User: The target is the Holliday junction resolvase RuvC from Pedobacter: MEANNFIDREKTQGLHHRITLPQLVYVIGIDPGTKTGLAIYDKVSKQLTVVCTLKVHEAFDVVKKVSETARQHNVKMFVRVEDARKRKRYGPNSNAKQQGAGAIKIQCKQWEEFLLSEGISFDLVAPAQIKTKVDAKKFKMITGWSARTSNHGRDAAMLVYGL

The starting minibinder has 87 residues: MLKEKRREVMEKVRRGEVTLDDLEELLELYVEELDSRNAPEVKELKRVFEERRRAVKEEENPKIRIILTLGLIQYAEAIIKSEEAGR

Computed backbone of the complex, before any changes:
Amino acid sequence: MEANNFIDREKTQGLHHRITLPQLVYVIGIDPGTKTGLAIYDKVSKQLTVVCTLKVHEAFDVVKKVSETARQHNVKMFVRVEDARKRKRYGPNSNAKQQGAGAIKIQCKQWEEFLLSEGISFDLVAPAQIKTKVDAKKFKMITGWSARTSNHGRDAAMLVYGL
Amino acid sequence: MLKEKRREVMEKVRRGEVTLDDLEELLELYVEELDSRNAPEVKELKRVFEERRRAVKEEENPKIRIILTLGLIQYAEAIIKSEEAGR
């Protein structure tokens, strides 16, 4: 009589994906704000596919819909969010900067809570880790993206370009 | 040819000249490529892909629809490459 039940029973009886694990495909950069920067970097082709500025609710909707597609098919995605809450220095004119920073900090918290609630893999990026702010001309030189952009879109793109 | 059309359309994207028609033409080529594959894993991926495609067509905001259609193209490419890597 063999009543030897191994922990393998739990692995073989668990939920099974019918689809093999895919490559990391979507890397999404988010620049929080009333005008939200959103960029998508295609990890496979190593090219930006989206650089835009959206209303906050539109950006949440896009990220949610892309994540639903990715989750259903085990296609990996990853989100990088610039997190103003991690800024340590504001410089000499700190009162005005702190008032604006408060609103952005609330939006960063909302992004974190949204990503957690959706089960989306993400990273919160301190502003100090983002060493390059670029204008449209330099952005085109670095990325090849010549369509019209706002600073919000470019900032989102620089979070993810090249990864 | 799919690879050439992809390059052409993505260049339009980077220049800000892409239209929904451009993206739909490219997506149709990806659909044809997925249809040519009979592996059981690809069939299931294709069925869910078509479900997501129908949902994207219901998006009324053209800016968001462009973004989501590009996402479907990236996904279709990932399906094809995952199937080829598993051969």

Where does it sit?

Advisor: Binder helix 4 lies across the target's helix spanning E58 to H73 and the strands bearing Y26, D42 and V50. Binder helix 3 meets the H73 end, while helix 1 reaches the target's W145 loop. All structures and outcomes here are computed, not measured, so real binding may differ.

User: Does the binder mutation K63→R strengthen its hold?

Advisor: No, predicted binding gets weaker. On helix 4, lysine hydrogen-bonds to the backbone of target T53 and rests against L54. Arginine keeps only the L54 contact, and binder R52 loses its salt bridge to target E68. Those losses may explain the drop. The starting design remains the reference, on which the next step builds.

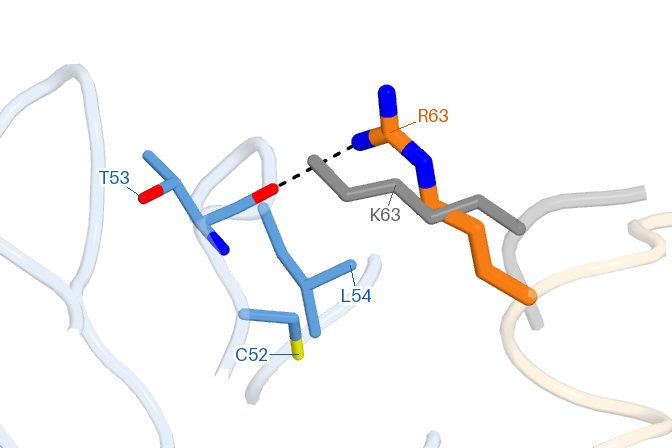
K63→R near target C52, T53 and L54, with the old side chain gray, the new one orange and target residues blue. The close-ups each come from a single predicted structure, whose polar contacts are dashed; some don't hold up in repeat predictions, and the text doesn't count them.

User: Is it true that Y75→H + E77→Q would leave binding unaffected?

Advisor: No, predicted binding rises. On helix 4, histidine keeps tyrosine's contacts with target T69, H73 and V75, adds A70, and hydrogen-bonds to Y26. The smaller, polar ring may fit this pocket better. Q77 grazes target D42 and V44, and removes a negative charge near that aspartate. Either mutation could be responsible, and both enter the reference.

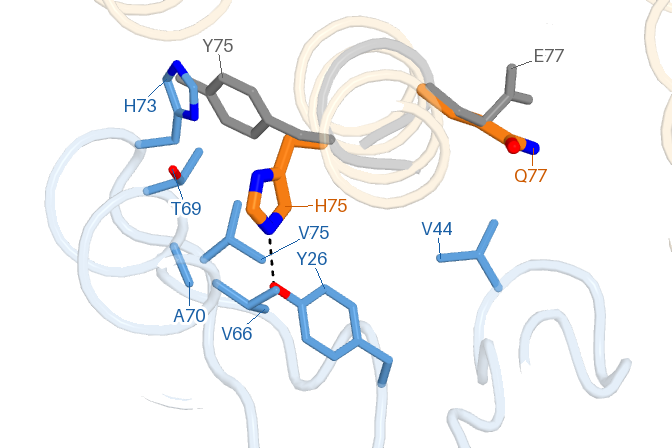
Y75→H + E77→Q with target Y26, V44, T69, A70, H73 and V75.

User: True or false: K63→F + Q74→K binds less tightly than the reference.

Advisor: True, far less tightly in the prediction. F63 lies against target V50, C52, L54 and V62 but gives up the T53 hydrogen bond. K74, also on helix 4, forms a salt bridge with target D42 but leaves Y26 and T49. The binder shifts and some helix 1 packing disappears, apparently outweighing the new contacts.

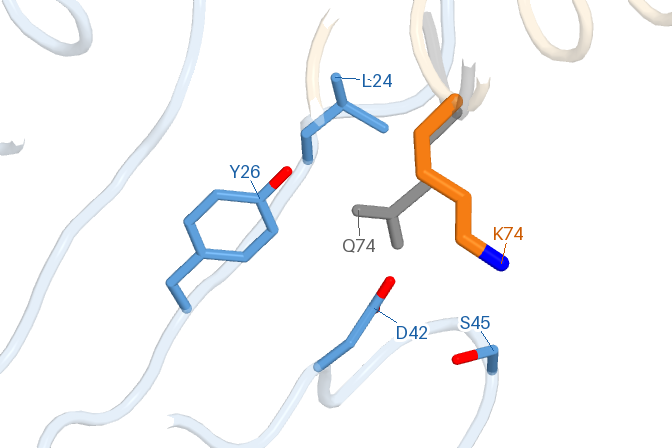
Q74→K near target L24, Y26 and D42, with the old binder laid onto the new pose.

User: Up, down or flat: how does R14→F + E41→L + I64→Y affect binding?

Advisor: Sharply down, as modelled. The variant cannot be placed reliably, so only the old contacts offer clues. R14 on helix 1 hydrogen-bonds to target Q47 and holds the W145 loop. I64 on helix 4 fits against target E58 and V62, where tyrosine may be too bulky. E41 on helix 3 has no lasting contact.

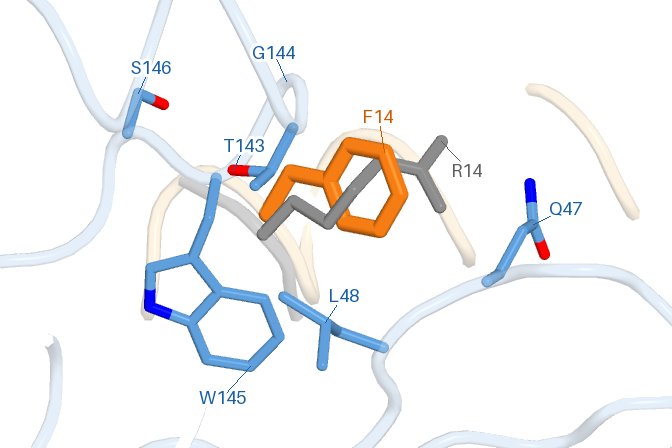
R14→F beside target Q47, W145 and S146.

User: Is R14→A + R15→N + I64→K harmful or helpful?

Advisor: Very harmful, the prediction suggests, and no dependable pose emerges. Alanine cannot supply arginine's bond to target Q47, and lysine puts a charge beside target V62. Binder R15 only brushes the target loop. This step and the previous one both alter positions 14 and 64, so their effects remain entangled.

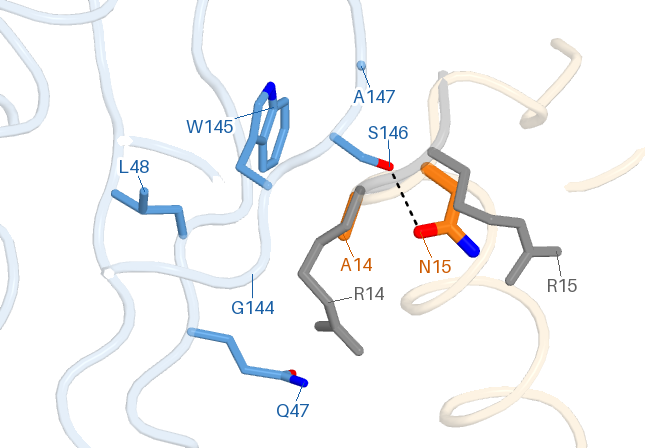
R14→A + R15→N beside target Q47, W145, S146 and A147.

User: Is F49→M + R52→G + I67→S predicted to strengthen or weaken binding?

Advisor: To weaken it greatly, leaving the binder's placement uncertain. On helix 3 of the reference, F49 touches target H73, while R52 bonds with target E68, T69 and Q72. Glycine removes that side chain and may loosen the helix. On helix 4, serine would poorly replace I67's hydrophobic cover over target V50 and V62.

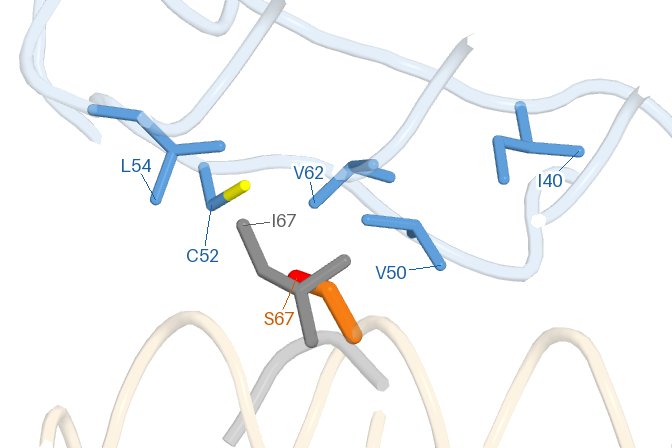
I67→S facing target V50, C52, L54 and V62.

User: Does M10→D + L68→S strengthen the binder's hold?

Advisor: No, computed binding gets much weaker, without a trustworthy pose. M10 on helix 1 normally leans on target T49, and L68 on helix 4 on target K65. Both become short, polar residues, which probably sacrifices nonpolar packing.

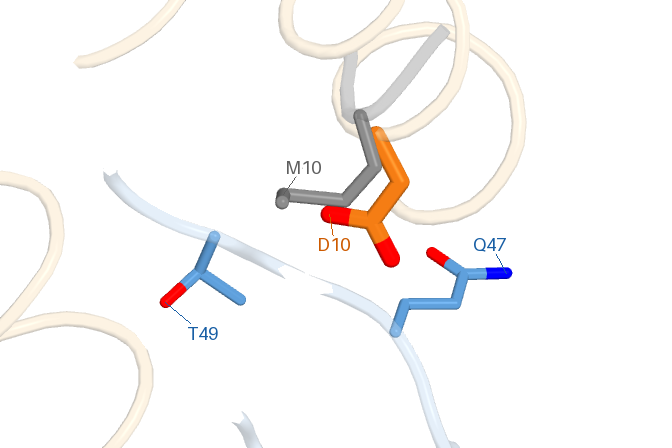
M10→D next to target Q47 and T49.

User: Would R6→L + V13→S leave binding unaffected?

Advisor: No, expected binding drops steeply, and the docking becomes unclear. Both sit on helix 1. Leucine cannot reproduce R6's salt bridge with target D42, and serine offers target W145 less hydrophobic surface than valine. Either loss could matter.

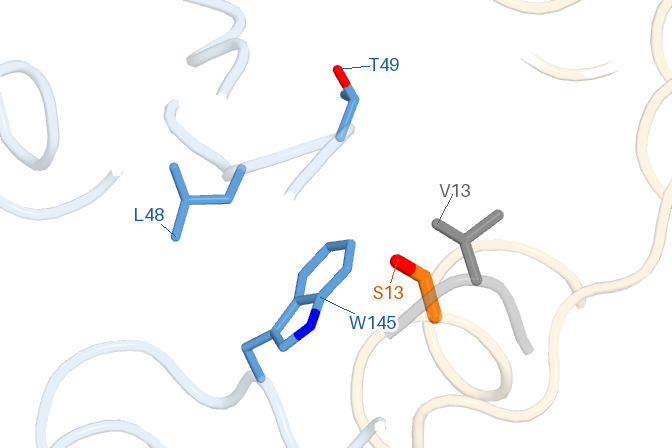
V13→S near target L48, T49 and W145, with the variant laid onto the earlier design's pose.

User: True or false: K63→R, now alongside H75 and Q77, binds less tightly than the reference.

Advisor: False; predicted binding is roughly equal. Here arginine keeps the backbone bond to target T53, though it loses packing against C52 and L54. Together with the first step, this suggests the bond matters more than that packing. The reference keeps lysine.

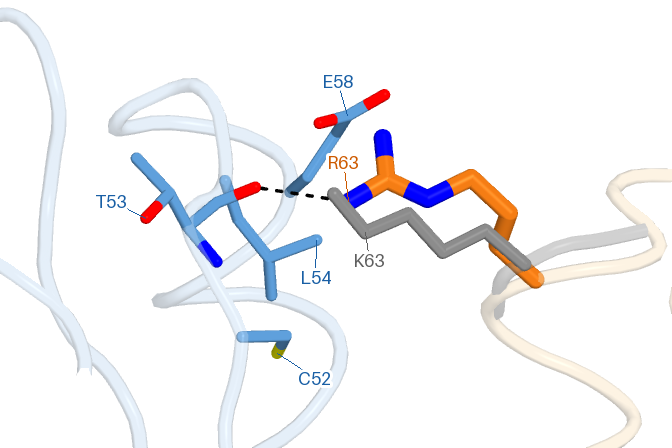
K63→R with target C52, T53, L54 and E58.

User: Up, down or flat for E41→R + L68→A + A78→P?

Advisor: Far down in the prediction, with no reliable placement. Alanine shortens the side chain lying against target K65. Proline replaces A78, which touches target V25, and may distort helix 4. Binder E41 has no stable target contact to lose, although its mutation could still contribute.

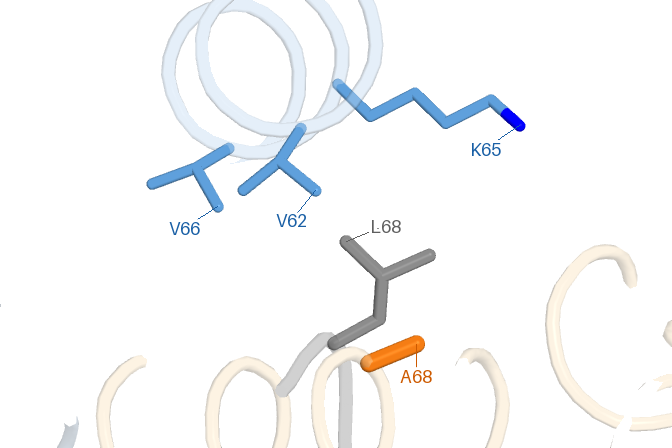
L68→A near target V62, K65 and V66, with the variant laid onto the earlier design's pose.

User: Is D21→E + R52→H + G71→A harmful or helpful?

Advisor: Helpful, going by the prediction. H52 gives up the salt bridge to target E68 but retains hydrogen bonds to T69 and Q72 and settles against H73. A71 adds a methyl group against target V66 and may steady helix 4. Position 21, on helix 2, stays off the interface. The credit cannot be divided, and all three join the reference.

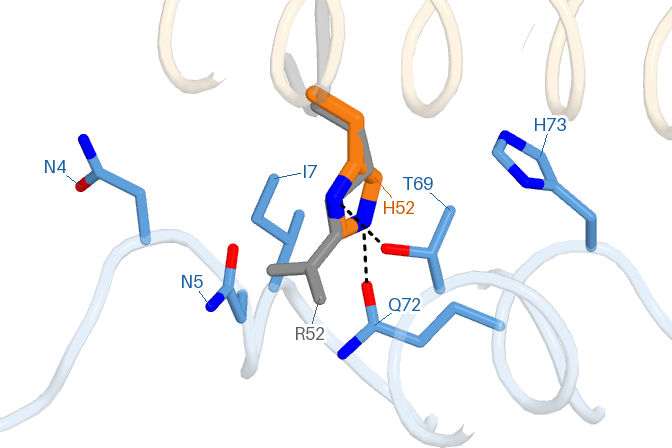
R52→H near target T69, Q72 and H73, with the old binder laid onto the new pose.

User: Is I67→L predicted to strengthen or weaken binding?

Advisor: Neither; predicted binding stays about the same. Isoleucine touches target V50, while leucine also reaches C52, L54 and V62. This hydrophobic patch seems to accept either shape without rewarding the extra contacts. I67 stays.

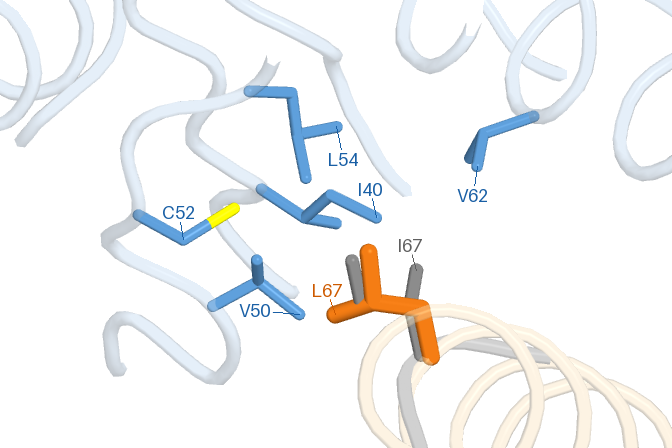
I67→L facing target V50, C52, L54 and V62.

User: Does I64→V tighten the binder's hold?

Advisor: No, modelled binding gets weaker. Valine touches target E58 and V62 just as isoleucine does, so the local contacts do not explain it. The smaller side chain may fill the space less well, and binder H52 also loses its hydrogen bond to target Q72.

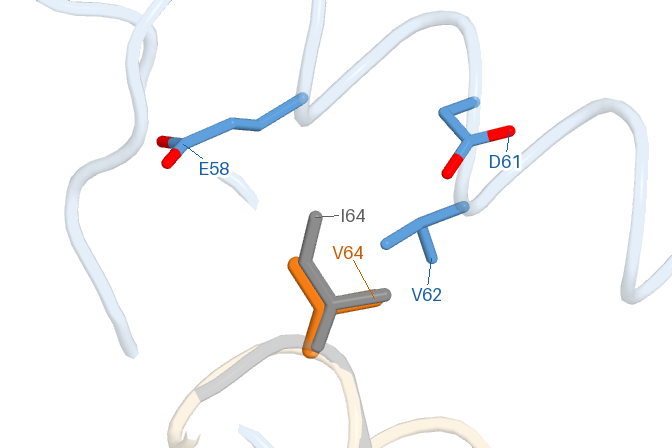
I64→V beside target E58, D61 and V62.

User: Is it true that Q74→L would leave binding unaffected?

Advisor: No, binding is expected to rise. In the reference, glutamine rests only on target Y26, whereas leucine also meets D42 and T49. Nearby, binder L70 gains contact with target V50, and K63 and I67 with target L54. Nonpolar packing seems to suit this strand surface despite its aspartate. L74 enters the reference.

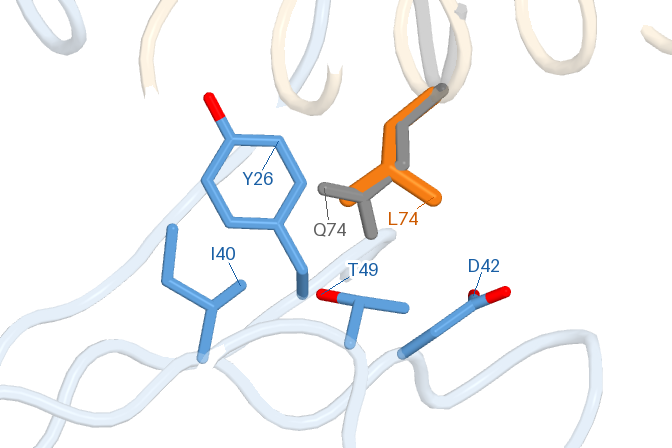
Q74→L among target Y26, I40, D42 and T49.

User: True or false: F49→A + L74→M binds less tightly than the reference.

Advisor: True, it is predicted to bind less tightly. Methionine keeps leucine's partners and adds target I40, but alanine loses F49's contact with target H73. Neighbouring binder H52 also loses packing on target T69 and its bond to Q72. A loosened helix 3 contact is plausible, though methionine may share the blame.

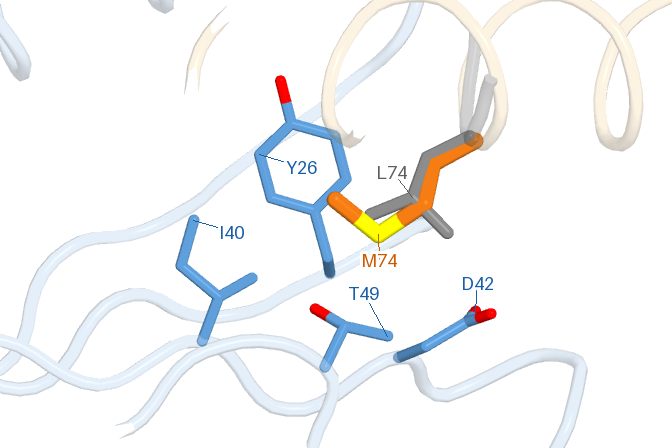
L74→M among target Y26, I40, D42 and T49.

User: Which design comes out best overall?

Advisor: The one carrying D21→E + R52→H + G71→A + Q74→L + Y75→H + E77→Q. It is predicted to bind far better than the start, with a confidently modelled interface: MLKEKRREVMEKVRRGEVTLEDLEELLELYVEELDSRNAPEVKELKRVFEEHRRAVKEEENPKIRIILTLALILHAQAIIKSEEAGR

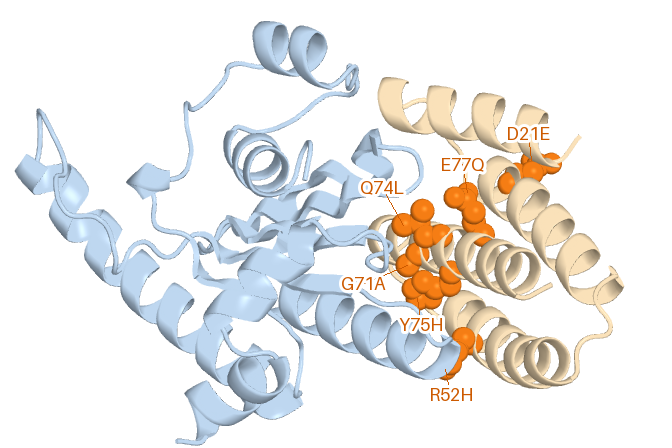
The final complex, with the target pale blue, the binder pale orange and side chains that differ from the start as orange spheres.

User: What does this target want from a binder?

Advisor: The predictions favor a largely nonpolar face on binder helix 4: leucine at 74 against target Y26, isoleucine over valine at 64, and isoleucine or leucine at 67. At its edge, they favor K63 bonding to the target's T53 backbone.

Evidence from combined mutations also supports binder H75 bonding to target Y26, A71 and L68 against the target helix, and F49 and H52 around target H73. On helix 1, it supports keeping R6 and R14 for polar bonds and M10 and V13 for packing.

The predictions disfavor combinations that put small or charged residues in place of packing side chains, or introduce glycine or proline into the contacting helices. Extra contacts alone do not ensure better predicted binding.